# Editing a minibinder against toxin Doc

The target is toxin Doc from Bacillota.

Target sequence: MKRLTRHQVLRLHTMLINETGGCYGLRDEGLLDSALNAPFQSFDGEDLYQTVPAKAARLGFSLINNHAFIDGNKRIGILVMLTFLEMNGFTPDCTDDELIQLGLQLAAGQMDDRQLLDWIIDHV

Starting binder: EDELDEAFRLARIAVRILAVKFDSDDPDRPFSPDFLEVLVALLAELTGITDPEEIEKMRKALQEVIDDIRRRRRRRRRRR

A model of the two together, with the target as the first chain:
Amino acid sequence: MKRLTRHQVLRLHTMLINETGGCYGLRDEGLLDSALNAPFQSFDGEDLYQTVPAKAARLGFSLINNHAFIDGNKRIGILVMLTFLEMNGFTPDCTDDELIQLGLQLAAGQMDDRQLLDWIIDHV
Amino acid sequence: EDELDEAFRLARIAVRILAVKFDSDDPDRPFSPDFLEVLVALLAELTGITDPEEIEKMRKALQEVIDDIRRRRRRRRRRR
Repeated sequence: MKRLTRHQVLRLHTMLINETGGCYGLRDEGLLDSALNAPFQSFDGEDLYQTVPAKAARLGFSLINNHAFIDGNKRIGILVMLTFLEMNGFTPDCTDDELIQLGLQLAAGQMDDRQLLDWIIDHV
Repeated sequence: EDELDEAFRLARIAVRILAVKFDSDDPDRPFSPDFLEVLVALLAELTGITDPEEIEKMRKALQEVIDDIRRRRRRRRRRR
């Protein structure tokens, strides 16, 4: 299973801020590490998130809601989630408006990672 | 071949996310001068492409995508 490293995510975030504006940088490196590692955690010898879509949902949810970056948390969370899905053979089909609403709902706490998983499954 | 196709799909995602208005972003903001170089480097790393000919094919194709987006942004009426 292909994964994005912390360094790769940081470079993607810098690229996003360069293009959209806002403040560079991490608010908290530990919150970023937590978000990037959460999809791959196990309990009692079993992965908590067993499929690529489930890992992607946790990844996108955690990046948006952990607020590890000063700015661009919605955008980096969606970008990293979609990149991870594509690298592992899943290509969600959705409109730009659906993608905007997804990011807004996640950031507002109106969607959790299970609901995000359902969204991914419905669009692949 | 398959890595190059993956790189183009990843590039489409990145460009799409930059074009989508999540906040009060200015949709007419020009891409930065180094955007192409940064994007190419990231995509080559993510896909494992190391062949200079494949990297140059990627660069040329992405340059055309970026130029097309810039032309669309210039044609849109955004003031007055």

Every structure and outcome here is a computed prediction, not a measurement from an assay.

## The binder's helices and the loop between them

The first variant changes binder leucine 18 to isoleucine and valine 20 to leucine, both in helix 1. Leu18 rests against target Leu16 and Glu19; Val20 touches target Asp96 and Ile100, and its backbone hydrogen-bonds to Arg75. The binder bearing these edits is predicted to engage Doc more tightly than the starting design, and becomes the parent, the design that receives further edits. Ile18 adds target Thr20, while Leu20 keeps the packing but loses the hydrogen bond. A closer nonpolar fit may help, though neither edit can be credited alone.

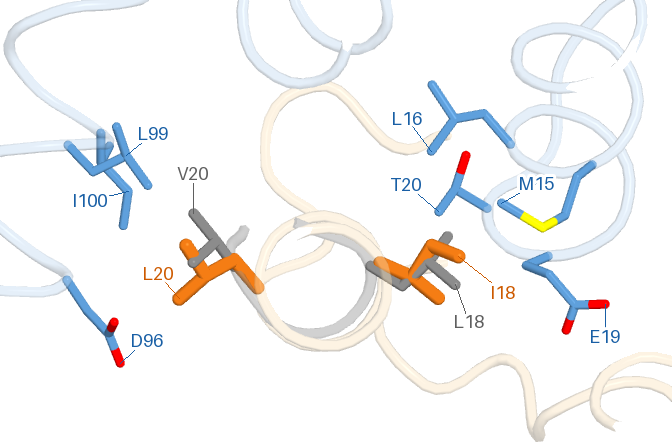
Leucine 18 to isoleucine and valine 20 to leucine, with old side chains gray, new ones orange, and target residues, including Leu16, Thr20 and Ile100, blue. Here and below, any dashes link polar atoms that lie close in one sampled model; a bond that most other predictions lack is treated as absent in the text.

Next come glutamate 6 to glutamine and arginine 16 to glutamine in helix 1, with glutamate 45 to aspartate in helix 2. The old residues form salt bridges with target Lys2, Asp96 and Arg11, respectively. For this variant, predicted binding improves, and it becomes the parent. Gln6 now hydrogen-bonds to the target's Glu86 backbone, Gln16 to target Asp96 and the Cys94 backbone, and Asp45 keeps its bridge. Neutral amides seem able to replace charge pairs here.

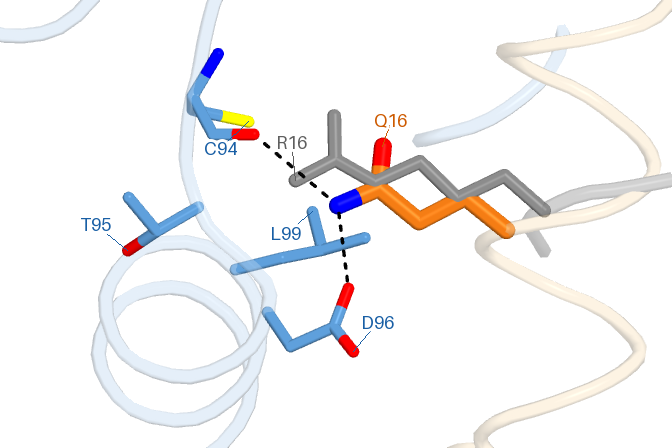
Arginine 16 to glutamine, with target Cys94, Thr95, Asp96 and Leu99.

Another variant changes arginine 9, arginine 29 and leucine 39 to tyrosine. Arg9 pairs with target Glu86, the loop's Arg29 contacts target Asn18 through Gly21, and Leu39 touches target Met15. Per the model, these edits greatly impair recognition. Tyr9 trades its salt bridge for a hydrogen bond to the target's Pro92 backbone, Tyr29 only bonds to the target's Glu19 backbone, and Tyr39 keeps its contact. Rigid rings may substitute poorly for flexible, charged arginines.

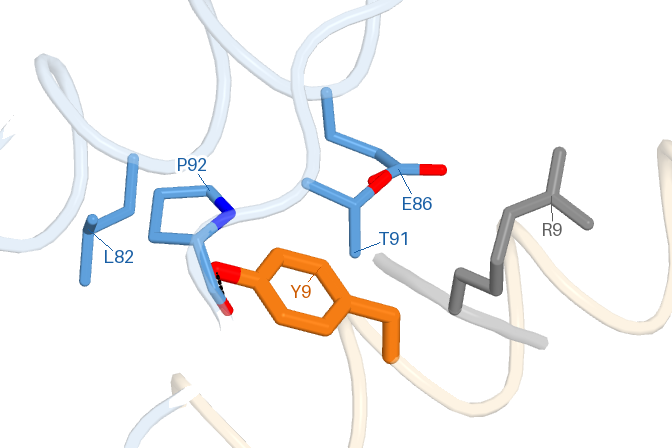
Arginine 9 to tyrosine, with target Leu82, Glu86, Thr91 and Pro92.

In the loop, the binder is changed by serine 24 to arginine and serine 32 to tyrosine. These serines hydrogen-bond to the target's Thr20 backbone and Glu19, respectively. What follows for predicted binding is impairment. Arg24 finds no lasting partner, and Tyr32 gains target Asn18 but loses the side-chain bond to Glu19. Small hydroxyl groups may suit this close approach better.

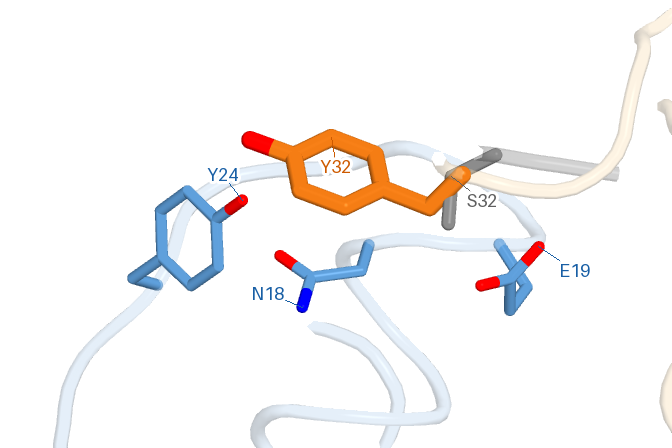
Serine 32 to tyrosine, with target Asn18, Glu19 and Tyr24.

Phenylalanine 22 to tryptophan is paired with leucine 46 to lysine. The loop's Phe22 lies against target Lys74, Arg75, Ile78 and Gly103; Leu46, in helix 2, meets target Leu4, Gln8 and Met87. Against the parent, predicted binding is far weaker. The binder cannot be placed reliably, so its new contacts are unknown. Extra bulk at 22 or charge in a largely nonpolar patch could be responsible.

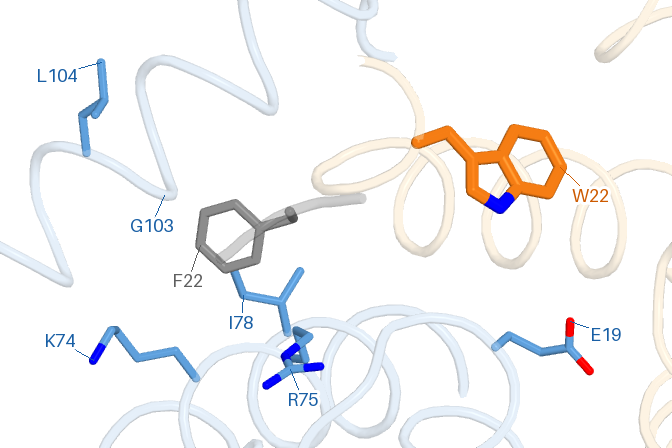
Phenylalanine 22 to tryptophan, overlaid on the parent's pose, with target Lys74, Arg75, Ile78 and Gly103.

Now take isoleucine 13 to valine, phenylalanine 22 to threonine and leucine 39 to tryptophan. Ile13 touches target Leu82 and Pro92, Phe22 the patch around target Arg75, and Leu39 target Met15. This binder is predicted to engage Doc far less tightly than the parent. Val13 loses Pro92, Thr22 shifts to target Thr20, and Trp39 adds target Leu12. Lost packing or the bulky tryptophan may unsettle the fit.

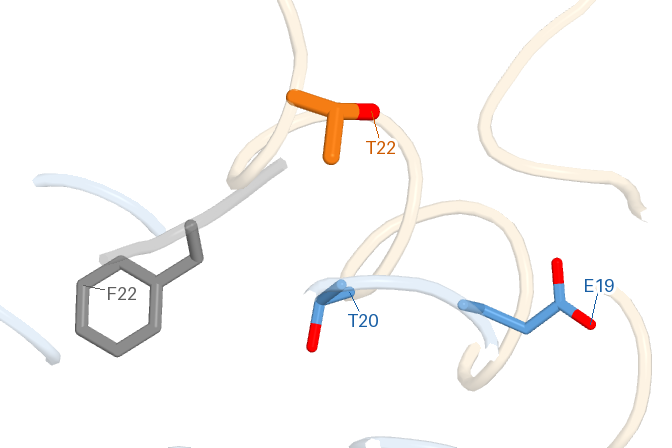
Phenylalanine 22 to threonine, with the parent overlaid on the new pose beside target Glu19 and Thr20.

Arginine 29 to serine comes with phenylalanine 31 to valine. Arg29 hydrogen-bonds to the target's Asn18 backbone and lies along Glu19 to Gly21, whereas Phe31 only grazes target Glu19. For this variant, predicted binding deteriorates. Ser29 makes no sustained contact and Val31 remains peripheral, so losing arginine's reach is the likelier cause.

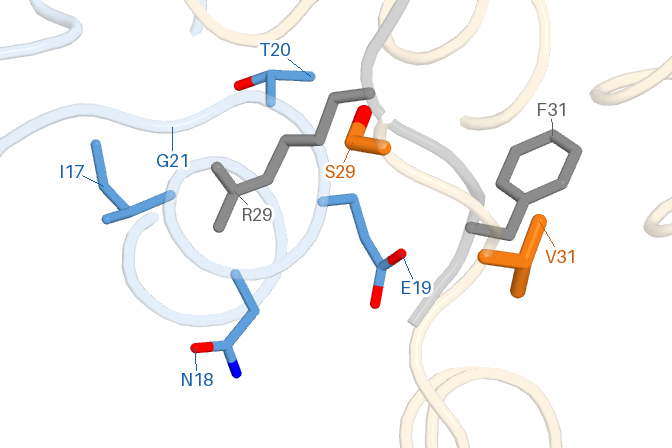
Arginine 29 to serine and phenylalanine 31 to valine, with target Ile17 through Gly21.

## Around target Met15 and Glu19

Leucine 10 to asparagine and leucine 42 to glutamine alter both contacting helices. Leu10 touches target Thr83 and Glu86; Leu42 touches target Arg11, Leu12 and Met15. Per the model, the pair severely impairs recognition. No dependable arrangement of the complex emerges. Burying amides without hydrogen-bond partners is costly, which may explain the result.

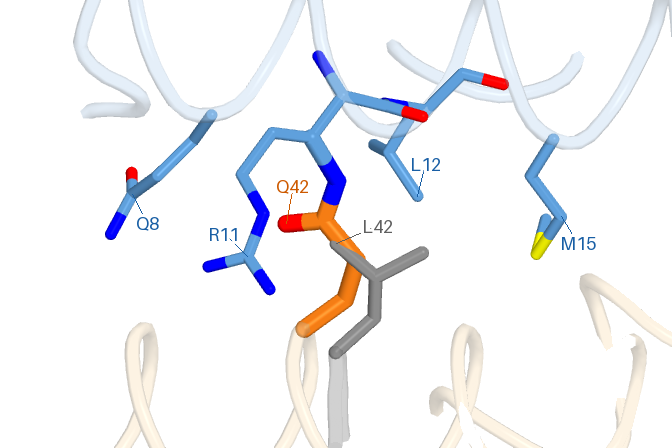
Leucine 42 to glutamine, with target Gln8, Arg11, Leu12 and Met15.

The binder is next changed by alanine 14 to isoleucine and leucine 39 to isoleucine. Ala14 just reaches target Met15 and Leu79, and Leu39 rests on that same methionine. What follows for predicted binding is essentially no net effect, so the parent stays. Ile14 contacts both neighbours more fully while Ile39 draws back, perhaps cancelling the gain.

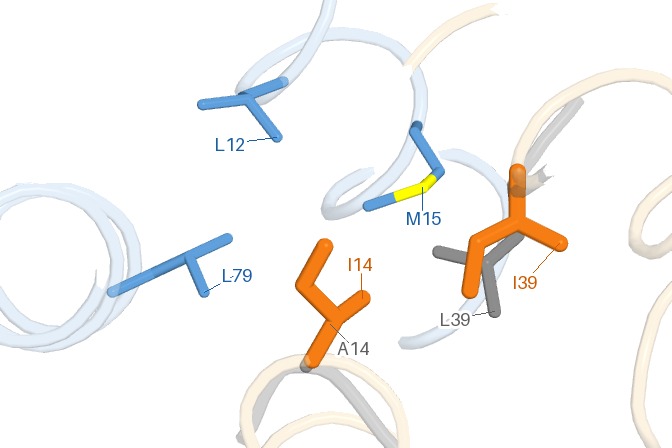
Alanine 14 to isoleucine and leucine 39 to isoleucine, with target Leu12, Met15 and Leu79.

Alanine 14 to leucine is combined with arginine 29 to histidine, again replacing light contact with target Met15 and Leu79 and a hold on target Asn18 through Gly21. Against the parent, predicted binding is weaker. Leu14 meets target Leu12, Met15 and Leu79, but His29 has no regular partner. The added helix packing apparently cannot offset a loosened loop.

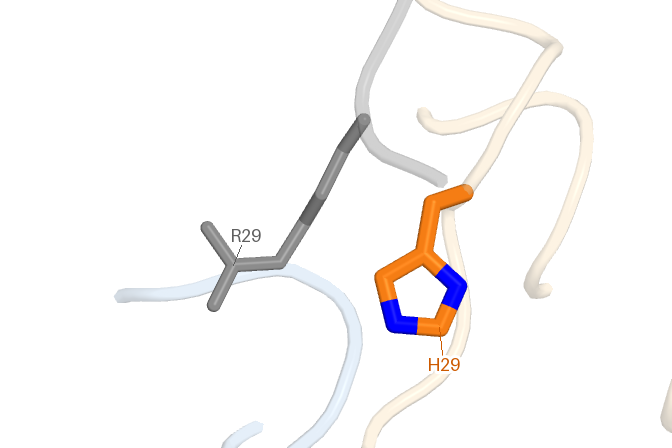
Arginine 29 to histidine, with the parent overlaid on the new pose and no target residue near enough to draw.

Consider isoleucine 18 to glutamate with phenylalanine 31 to leucine. Ile18 sits among target Met15, Leu16, Glu19 and Thr20, and Phe31 brushes that glutamate. The binder bearing these edits is predicted to engage Doc far less tightly than the parent. Glu18 loses both nonpolar neighbours and puts negative charge beside target Glu19. Since Leu31 stays marginal, repulsion and lost packing at 18 are the probable causes.

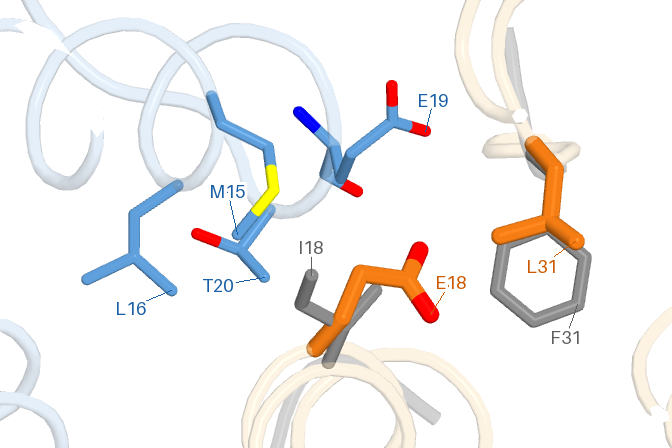
Isoleucine 18 to glutamate and phenylalanine 31 to leucine, with target Met15, Leu16, Glu19 and Thr20.

Arginine 12 to alanine accompanies arginine 29 to glutamate. Arg12 has no consistent target partner, while Arg29 spans target Asn18 through Gly21. For this variant, predicted binding deteriorates. Neither new residue holds the target. Repulsion from target Glu19 is possible, but variants with uncharged replacements at 29 also suffer, which points to the loss of arginine's own contacts.

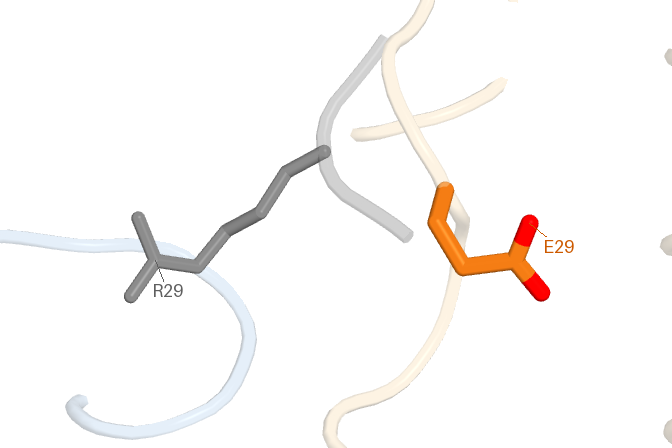
Arginine 29 to glutamate, with the parent overlaid on the new pose and no target residue within drawing range.

## The face bearing target Arg75 and Leu99

This variant combines arginine 9 to tyrosine, isoleucine 13 to tryptophan and phenylalanine 22 to glutamine. Arg9 touches target Glu86 and Thr91, Ile13 target Leu82 and Pro92, and Phe22 the patch around target Arg75. Per the model, the edits impair recognition. Trp13 adds target Glu86, Cys94 and Leu99, but Tyr9 lacks the salt bridge and Gln22 moves to the target's Glu19 backbone. These losses may outweigh tryptophan's broader contact.

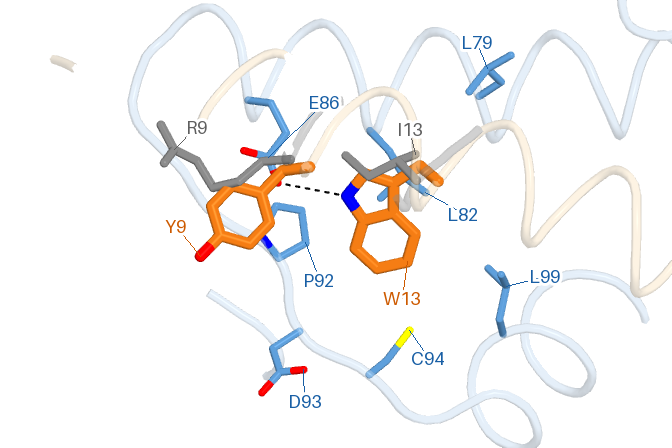
Isoleucine 13 to tryptophan and arginine 9 to tyrosine, with target Leu82, Glu86, Pro92, Cys94 and Leu99.

The binder is then changed by phenylalanine 22 to isoleucine, serine 24 to alanine and isoleucine 49 to threonine. Phe22 occupies the target's Arg75 patch, Ser24 bonds to target Thr20, and Ile49 has no stable target contact. What follows for predicted binding is little net change, and the parent stays. Ile22 only skims target Glu19 and Thr20, and neither Ala24 nor Thr49 holds the target. The contacts do not explain this tolerance.

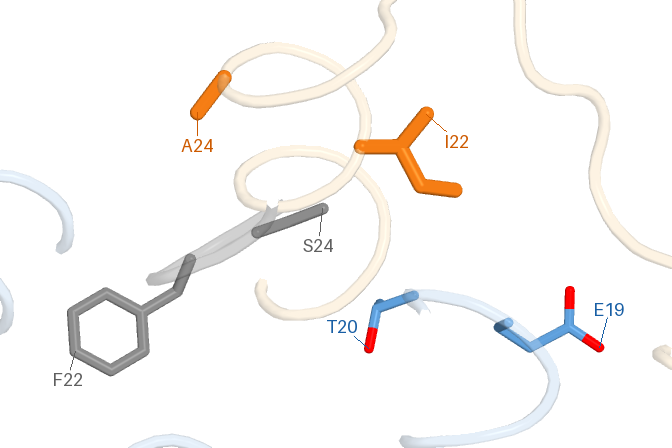
Phenylalanine 22 to isoleucine and serine 24 to alanine, with the parent overlaid on the new pose beside target Glu19 and Thr20.

Phenylalanine 22 to isoleucine recurs with isoleucine 17 to valine and leucine 42 to isoleucine. Phe22 and Ile17 share target Ile78, Ile17 also meets target Leu79, and Leu42 covers target Arg11, Leu12 and Met15. Against the parent, predicted binding is about equivalent, so the edits are dropped. Ile42 keeps its neighbours, while Val17 and Ile22 make only glancing contacts. Staying nonpolar may soften these changes.

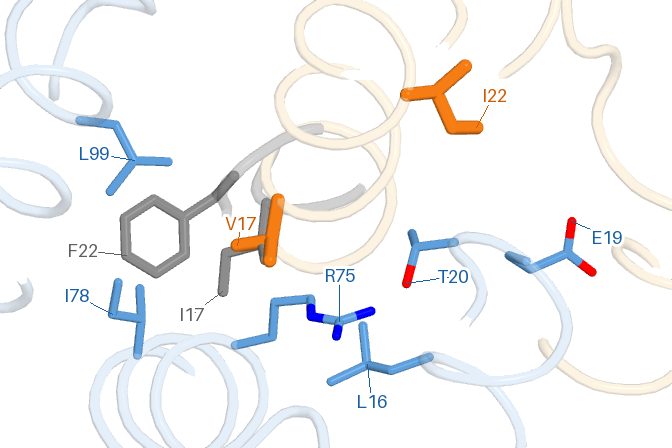
Phenylalanine 22 to isoleucine and isoleucine 17 to valine, with the parent overlaid on the new pose near target Glu19, Arg75 and Ile78.

Glutamine 16 to lysine is joined by aspartate 23 to isoleucine. Gln16 hydrogen-bonds to target Cys94 and Asp96; Asp23 touches target Arg75 and forms a salt bridge with Lys74. This binder is predicted to engage Doc less tightly than the parent. Lys16 makes a salt bridge with target Asp96, but Ile23 disengages, and binder Lys21 and Ser24 lose hydrogen bonds to the target. A disturbed loop may cost more than the new bridge returns.

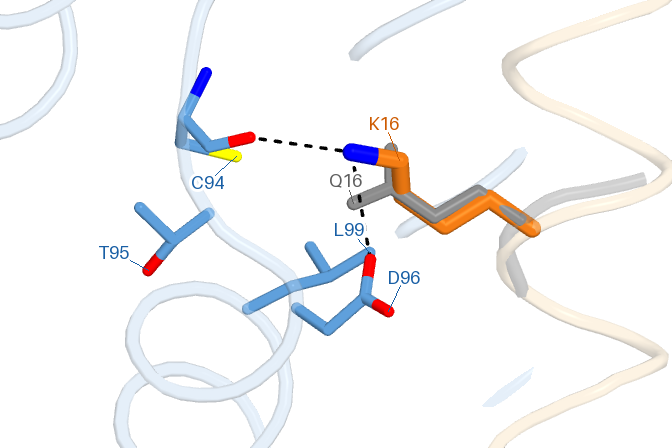
Glutamine 16 to lysine, with target Cys94, Thr95, Asp96 and Leu99.

Phenylalanine 22 to isoleucine now comes with phenylalanine 31 to leucine. Phe22 lies on the target's Arg75 patch, and Phe31 grazes target Glu19. For this variant, predicted binding improves, and it becomes the parent. Ile22 settles against target Leu99 and Ile100, Leu31 stays peripheral, and binder Asp23 loses its salt bridge. The aliphatic contact plausibly helps, but Ile22 misses this site in the earlier variants, so its companion edits may influence where the loop lies.

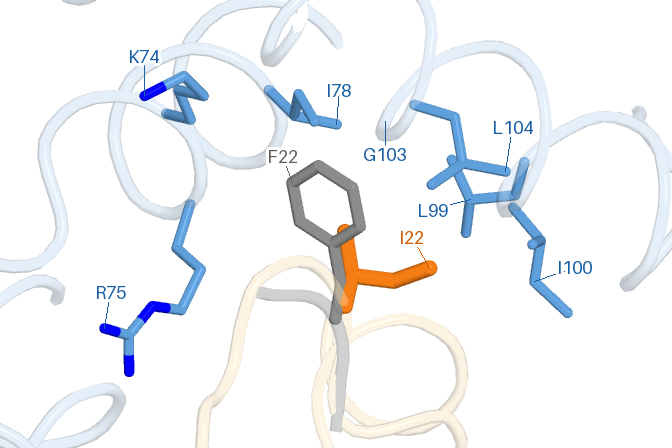
Phenylalanine 22 to isoleucine, with target Lys74, Arg75, Ile78, Leu99 and Ile100.

## The binder's helix 2 and amino terminus

Glutamate 1 to histidine is paired with valine 38 to phenylalanine. Glu1 has no settled target contact, and Val38 touches target Met15. Per the model, the edits leave recognition about the same, and the parent stays. His1 remains free, while Phe38 adds target Arg11 and Thr14. The contacts do not show why this wider reach brings no gain.

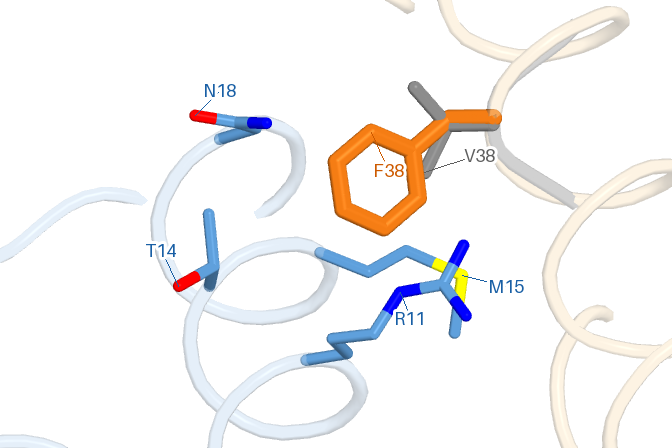
Valine 38 to phenylalanine, with target Arg11, Thr14, Met15 and Asn18.

## The whole interface

The best design carries Gln6, Gln16, Ile18, Leu20, Ile22, Leu31 and Asp45, and is predicted to bind far better than the starting binder.

Final sequence: EDELDQAFRLARIAVQIIALKIDSDDPDRPLSPDFLEVLVALLADLTGITDPEEIEKMRKALQEVIDDIRRRRRRRRRRR

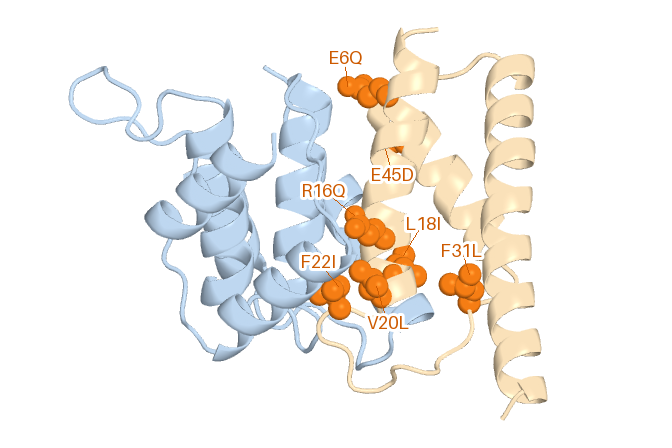
The final complex, with the target pale blue, the binder pale orange, and side chains that differ from the start as orange spheres.

The predictions favor a nonpolar centre built mostly from medium-sized aliphatic side chains. Binder Leu10, Ile13 and Ile17 cover the target helix running from Ile78 to Glu86, while binder Leu20 and Ile22 meet target Leu99 and Ile100. Binder Ile18, Phe35, Val38, Leu39 and Leu42 surround target Met15, and binder Leu46 extends the packing to target Leu4.

Around this centre, they favor well-placed polar groups: arginine at binder position 29 along target Asn18 to Gly21, serine at 32 for target Glu19, arginine at 9 for target Glu86, glutamines at 6 and 16 for the target backbone, and an acid at 45 for target Arg11. The salt bridge to target Lys74 appears dispensable.

The predictions disfavor negative charge at binder position 18, polar replacements for its leucines 10, 42 and 46, and losing its Arg29. Variants with tryptophan or a polar residue at 22 also fare poorly, and larger side chains at 13, 14, 38 and 39 add contacts without a net predicted gain. Because every variant combines edits, each preference for a single position remains an inference.